# Nanobody side chains at the pRO-2.5 interface

The target is pRO-2.5: GSEYEIRKALEELKASTAELKRATASLRASTEELKKNPSEDALVENNRLIVEHNAIIVENNRIIAAVLELIVRAIK

The starting nanobody, numbered sequentially along its chain like the target, is: QVQLQESGGGLVQAGGSLRLSCAASGNIGRYRETGWYRQAPGKEREFVASIDTHGVTFYADSVKGRFTISRDNAKNTVYLQMNSLKPEDTAVYYCAVNSYYSSASGTRQTYWGQGTQVTVSS

Computed backbone of the complex, before any changes:
Amino acid sequence: GSEYEIRKALEELKASTAELKRATASLRASTEELKKNPSEDALVENNRLIVEHNAIIVENNRIIAAVLELIVRAIK
Amino acid sequence: QVQLQESGGGLVQAGGSLRLSCAASGNIGRYRETGWYRQAPGKEREFVASIDTHGVTFYADSVKGRFTISRDNAKNTVYLQMNSLKPEDTAVYYCAVNSYYSSASGTRQTYWGQGTQVTVSS
Repeated sequence: GSEYEIRKALEELKASTAELKRATASLRASTEELKKNPSEDALVENNRLIVEHNAIIVENNRIIAAVLELIVRAIK
Repeated sequence: QVQLQESGGGLVQAGGSLRLSCAASGNIGRYRETGWYRQAPGKEREFVASIDTHGVTFYADSVKGRFTISRDNAKNTVYLQMNSLKPEDTAVYYCAVNSYYSSASGTRQTYWGQGTQVTVSS
């Protein structure tokens, strides 16, 4: 039923949010390394993590929207 | 692509220690993160610990202060040191590596090991 769908969507959101937290920490660490030891390799890695971080944010937002849609349907 | 083999599981009394190893067939330093998950009978697989390319670690609340994840890039191996084991730590432990997110595919790839049984008796 709809309760099962909402619970499943909330678990997906929890996992996505945890991934976002890890991605943020990784990006912070990469930025600190770039500041301490500037190099082309460090810059490339930092840019790669920025792109990945943005993709994770977009996916997290998609999941939030899906959860909200399920809740709205359940209320109606 | 990458193959993962866990080892180091077994039977141990509560309060004891075990060290799990995850040997990889490829360069794990190229992957976004490597981690450990566990699954107890009748339960969903849950996150235990991870280590990323920069050495940043994360732990589930239930294992913080007792478990330590580490990586040896030269040996292509990730370790999970498990101390102060409790009966509730009983599970099959899986090693996993996650690729970087690919905007071209819109996905991440996760590669799993076969698992190693950890049993903690009281």

All structures and outcomes here come from computation, not from measurements of binding.

## Positions across the binding loops

Trial 1 combines S50R in the binder's CDR2 with Y100Q in CDR3. The starting design has no reliable pose, so neither old residue has known partners. Predicted affinity is lower. The variant's placement is just as uncertain, leaving no contacts to explain the decline.

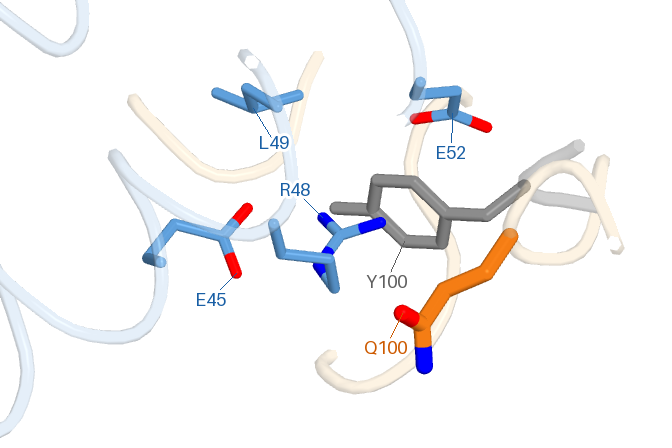
Y100Q near target Glu45, Arg48, Leu49 and Glu52, with the old side chain gray, the new one orange and target residues blue. The close-ups each come from a single predicted structure, whose polar contacts are dashed; the text counts only contacts that most of the models share.

Trial 2 makes G29S in CDR1, where the glycine's contacts are likewise unknown. The predicted effect is neutral, and the binder still has no convincing pose.

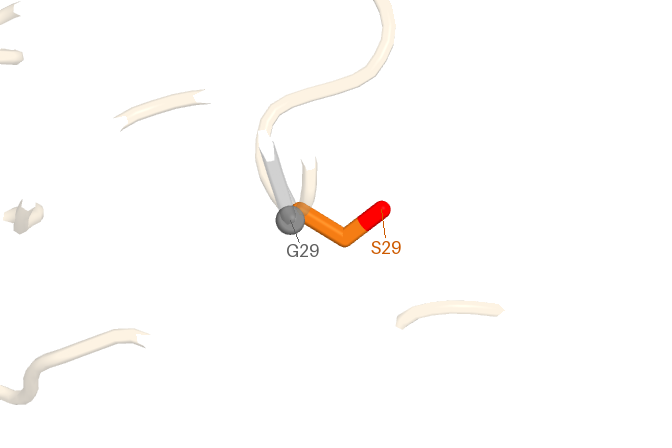
G29S, with no target residue near enough to draw.

Trial 3 makes Q109Y in CDR3, again at a residue with no assignable partners. The modelled interaction gets much stronger, and this becomes the best design so far. The binder now has a credible pose, yet Tyr109 makes no consistent contact with the target. The aromatic ring may act indirectly, by supporting a useful loop shape.

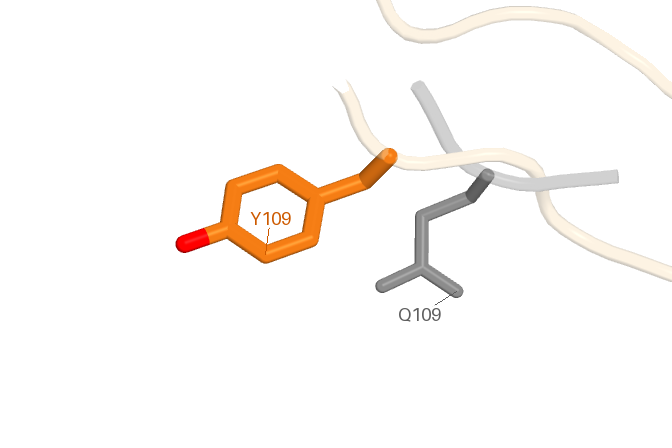
Q109Y, with no target residue within drawing range.

## CDR2, CDR3 and the target's helices

Trial 4 pairs V56I in CDR2 with Y100L. Binder Val56 grazes target Ala25 and Ala29, while Tyr100 rests against target Arg48. The variant is predicted to bind more weakly. Its Ile56 packs against Ala25, but Leu100 has no lasting partner, and binder Asp52 loses its packing with target Ser26. Either change could be responsible.

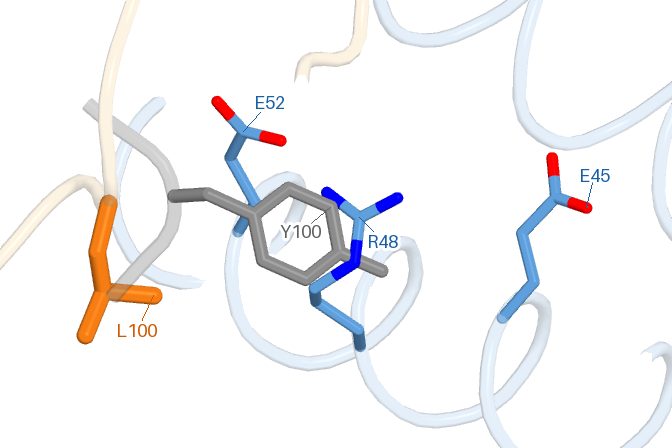
Y100L beside target Glu45, Arg48 and Glu52.

Trial 5 combines S50F with Y101R in CDR3. Binder Ser50 lightly touches target Arg22, and Tyr101 lies against target Ala55. Predicted affinity is much lower. The pose shifts: Phe50 meets Arg22 and Tyr100 reaches target Ile56, but Arg101 finds no stable contact. Binder Phe47 leaves Arg22, and binder Arg32 and Asp52 lose their packing with Ser26. The added ring may displace its neighbors, or arginine may suit the nonpolar Ala55 surface poorly.

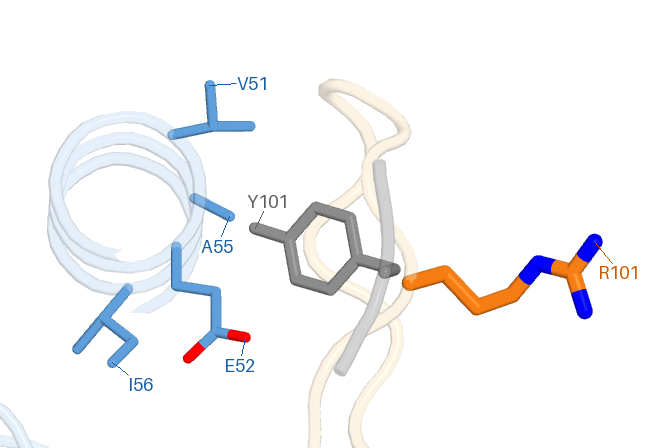
Y101R among target Val51, Glu52, Ala55 and Ile56.

Trial 6 returns to G29S, now with Tyr109 present. Gly29 has no regular contact with the target. The predicted effect is strongly negative. Ser29 makes none either, and although binder Tyr101 gains a backbone hydrogen bond to target Glu52, binder Arg32 stops packing against Ser26. Binder His54 also loses its packing with target Glu33 and its hydrogen bond to target Glu45. Glycine may permit a backbone shape that helps in this particular sequence.

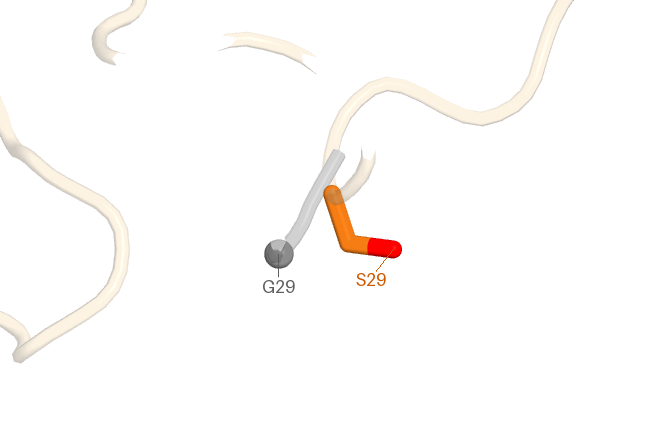
G29S, with no target residue close enough to show.

Trial 7 makes G106W and R108Y in CDR3. Binder Gly106 brushes target Ala55, while Arg108 packs against target Glu19 and forms a salt bridge with it. The modelled interaction gets much weaker. Trp106 has no persistent partner. Tyr108 contacts target Glu19 and Ile56 and hydrogen bonds to the latter's backbone, but a neutral ring cannot replace the charge pairing. That loss is a plausible cause, as is tryptophan's bulk at a formerly flexible position.

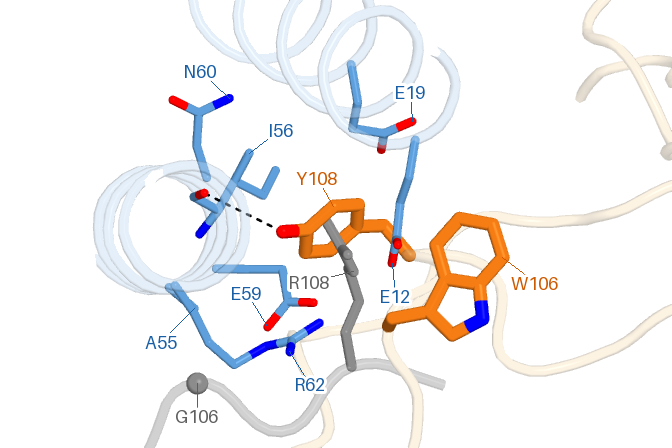
R108Y and G106W, with the old binder laid onto the new pose, near target Glu19, Ala55, Ile56 and Glu59.

Trial 8 makes H54K in CDR2. The histidine nestles against target Ala29, Ser30, Glu33 and Glu45, with a hydrogen bond to Glu45. This variant underperforms badly in silico. Lys54 only skims Ser30 and the glutamates, and binder Arg32 loses its packing with Ser26. A positive charge looks attractive beside acidic residues, but this site seems to depend on the compact ring's fit and directed hydrogen bond.

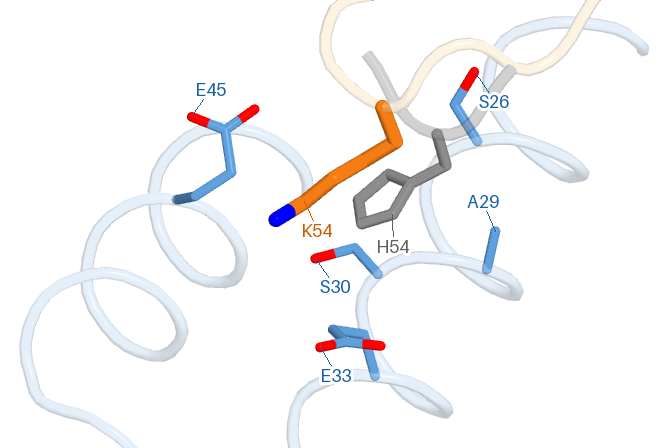
H54K beside target Ser26, Ala29, Ser30, Glu33 and Glu45.

## Around the target's Arg22 and Glu52

Trial 9 combines F58I in CDR2 with S99E in CDR3. Binder Phe58 covers target Lys21, Arg22 and Ala25, and Ser99 just reaches target Glu52. Predicted affinity falls sharply. No trustworthy pose remains. Isoleucine lacks the flat face that can lie along lysine and arginine side chains, and Glu99 could repel Glu52, but these effects cannot be separated.

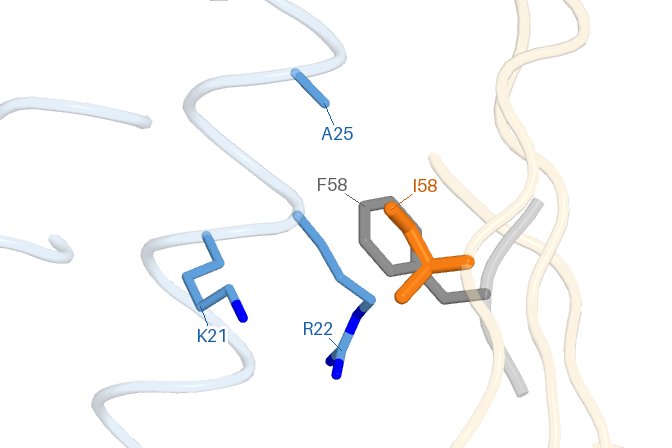
F58I facing target Lys21, Arg22 and Ala25.

Trial 10 makes S99G alone, at the same serine on the edge of target Glu52. The variant is predicted to bind far more weakly. Its pose is also unresolved. Serine's light contact hardly explains so large a loss, so its hydroxyl, or its lower flexibility relative to glycine, may help organize CDR3.

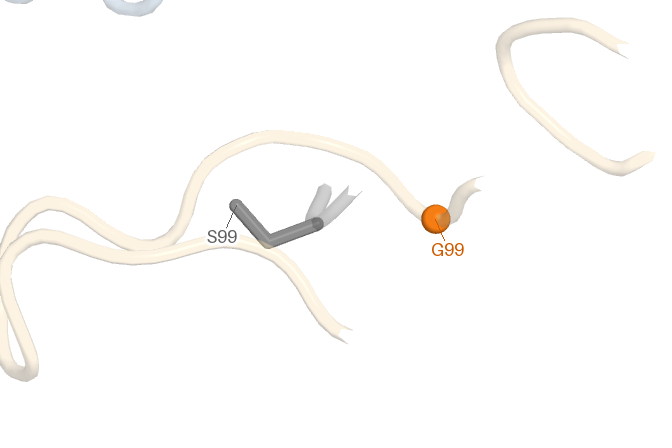
S99G, with no target residue close enough to appear.

Trial 11 makes R32P in CDR1. Binder Arg32 forms salt bridges with target Glu19 and Glu52 and packs against target Ala23, Ser26, Leu49 and Glu52, despite the like charge of target Arg22 nearby. The modelled interaction weakens greatly. Pro32 retains only a faint contact with Leu49, and binder His54 loses its hydrogen bond to Glu45. New CDR3 contacts with Glu45 and Glu52 do not compensate, probably because proline supplies neither arginine's reach nor its charge.

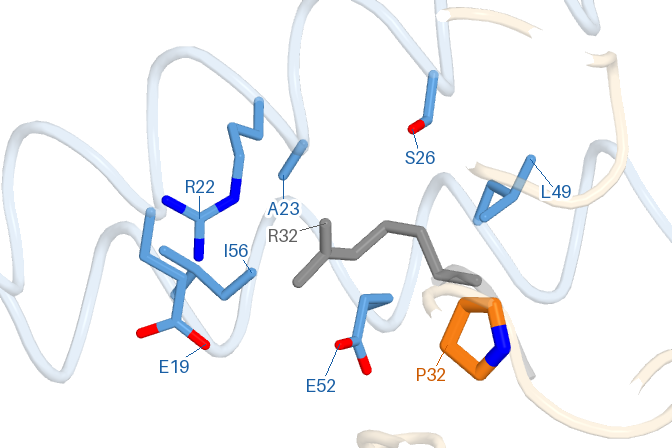
R32P amid target Glu19, Arg22, Ala23, Ser26, Leu49 and Glu52.

## The CDR3 tip and the other loops

Trial 12 combines G29S with S103T in CDR3. Neither old residue contacts the target consistently. The pair outperforms the best design so far in silico, and both changes are carried forward. Ser29 still has no partner, while Thr103 lightly meets target Val51 and Ala55, a nonpolar patch that may suit its extra methyl group. Since G29S alone was unfavorable in trial 6, S103T makes the difference when Ser29 is present, although it is untested alone.

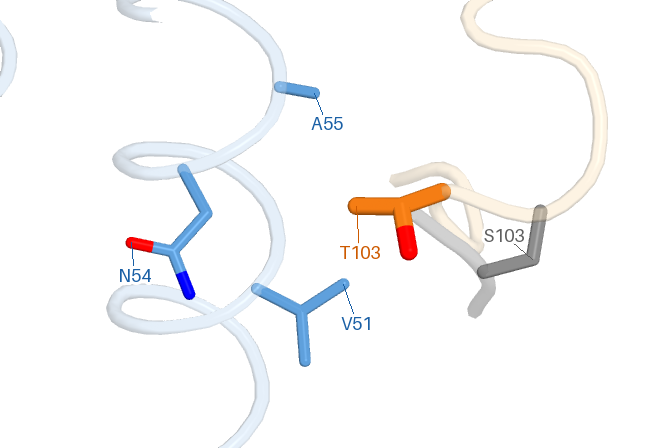
S103T near target Val51, Asn54 and Ala55.

Trial 13 pairs V56I with S105T in CDR3. Binder Val56 grazes target Ala25 and Ala29, and Ser105 has no regular partner. Predicted affinity is far lower. The new isoleucine packs against Ala29, while Thr105 stays unengaged. Binder Tyr100 and Tyr101 gain hydrogen bonds to target Glu45 and Glu52, respectively, but Arg32 loses its packing with Ala23 and Ser26. Extra bulk at either changed position may unseat that arginine.

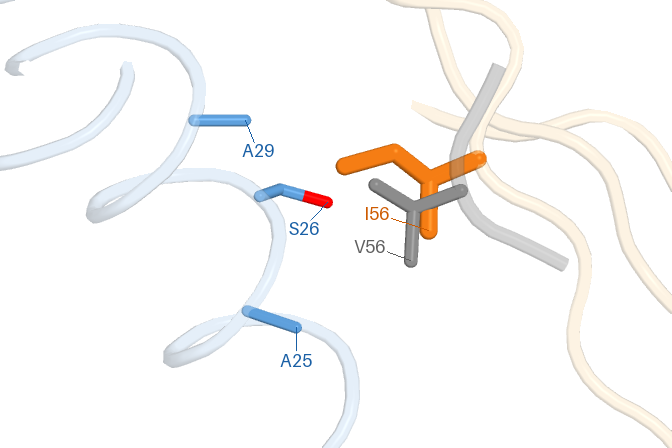
V56I alongside target Ala25, Ser26 and Ala29.

Trial 14 combines S102D and S105T in CDR3. Binder Ser102 brushes target Val51, and Ser105 has no lasting contact. The predicted effect is strongly negative. The variant cannot be placed reliably, so contacts offer no explanation. S105T is shared with trial 13, which casts suspicion on it without isolating it.

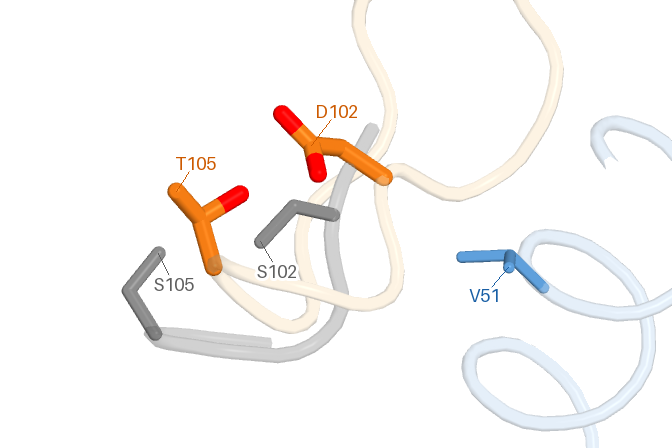
S102D and S105T near target Val51, with the variant laid onto the earlier design's pose.

Trial 15 pairs Y100L with S102D. In the best design so far, binder Tyr100 lies against target Glu52, and Ser102 brushes Val51. This variant is predicted to bind more tightly, and both changes are kept. Neither new residue holds a steady contact, but binder Ser99 now hydrogen bonds to Glu52, including through the backbone, and Tyr101 gains packing with Val51. An unfavorable approach of binder Glu33 to target Glu19 also disappears. The pair probably lets the loop settle better. Each change appeared earlier in an unfavorable combination, so context seems to matter.

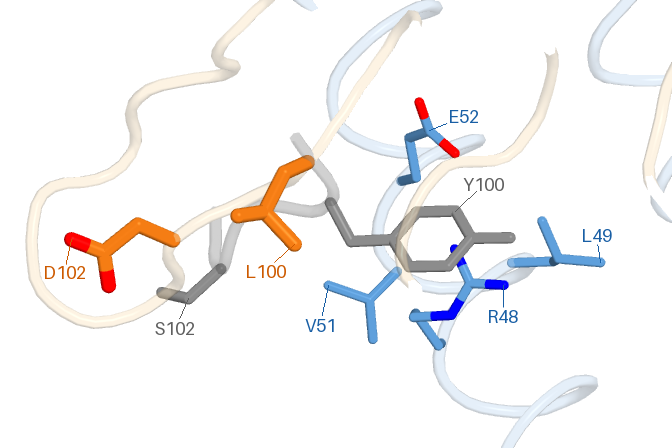
Y100L and S102D near target Arg48, Leu49, Val51 and Glu52.

Trial 16 makes R32Y, replacing the arginine that bridges target Glu19 and Glu52 and packs against Ala23, Ser26 and Leu49. The modelled interaction becomes much weaker. The binder no longer has a dependable pose. Together with the proline result, this suggests that size alone is insufficient and that the site needs a long, positively charged side chain.

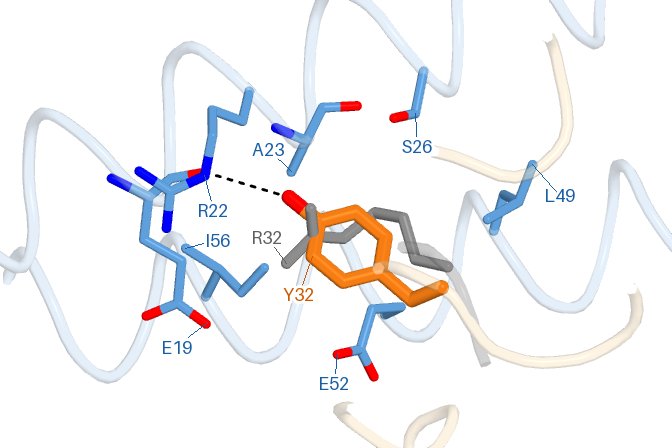
R32Y amid target Glu19, Arg22, Ala23, Ser26, Leu49 and Glu52.

## What the target wants from a binder

The best design overall comes from trial 15 and carries G29S, Y100L, S102D, S103T and Q109Y. It has a confidently modelled interface and far higher predicted affinity than the start.

Its sequence is: QVQLQESGGGLVQAGGSLRLSCAASGNISRYRETGWYRQAPGKEREFVASIDTHGVTFYADSVKGRFTISRDNAKNTVYLQMNSLKPEDTAVYYCAVNSLYDTASGTRYTYWGQGTQVTVSS

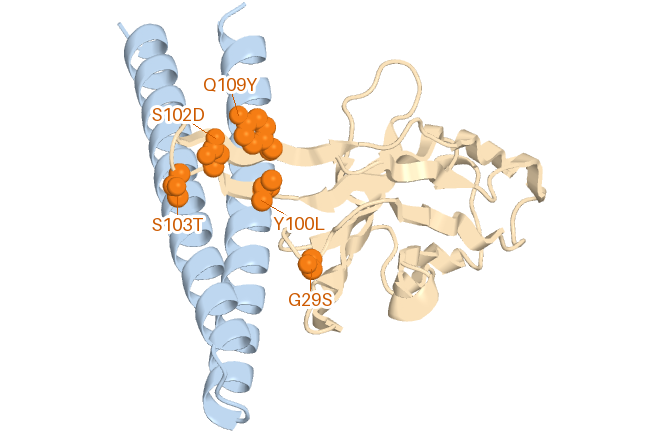
The final complex, with the target pale blue, the binder pale orange and side chains that differ from the start as orange spheres.

The predictions favor long, positive side chains facing the target's glutamates. Binder Arg32 pairs with Glu19 and Glu52, while binder Arg108 pairs with Glu19 and Glu59 and packs against target Ala55 and Ile56. Target Arg22 receives the complementary treatment: a salt bridge from binder Glu33 and aromatic packing from binder Phe47 and Phe58. Another binder ring, Tyr101, covers target Val51, Glu52 and Ala55.

Compact polar residues complete the modelled interface. Binder His54 fits against target Ala29, Ser30 and Glu33 and, like binder Thr53, hydrogen bonds to Glu45. Binder Asp52, Asn98 and Ser99 hydrogen bond to target Ser26, Glu19 and Glu52, respectively.

The predictions argue against proline or tyrosine at binder position 32, lysine at 54 and glycine at 99. Added bulk at 50, 56, 105 or 106 and replacements at 58, 101 or 108 also look unfavorable, though these were tested only in pairs. The retained changes themselves touch the target little or not at all. What the predictions favor is keeping the charged and aromatic contacts intact while adjusting the loop residues that seem to position them.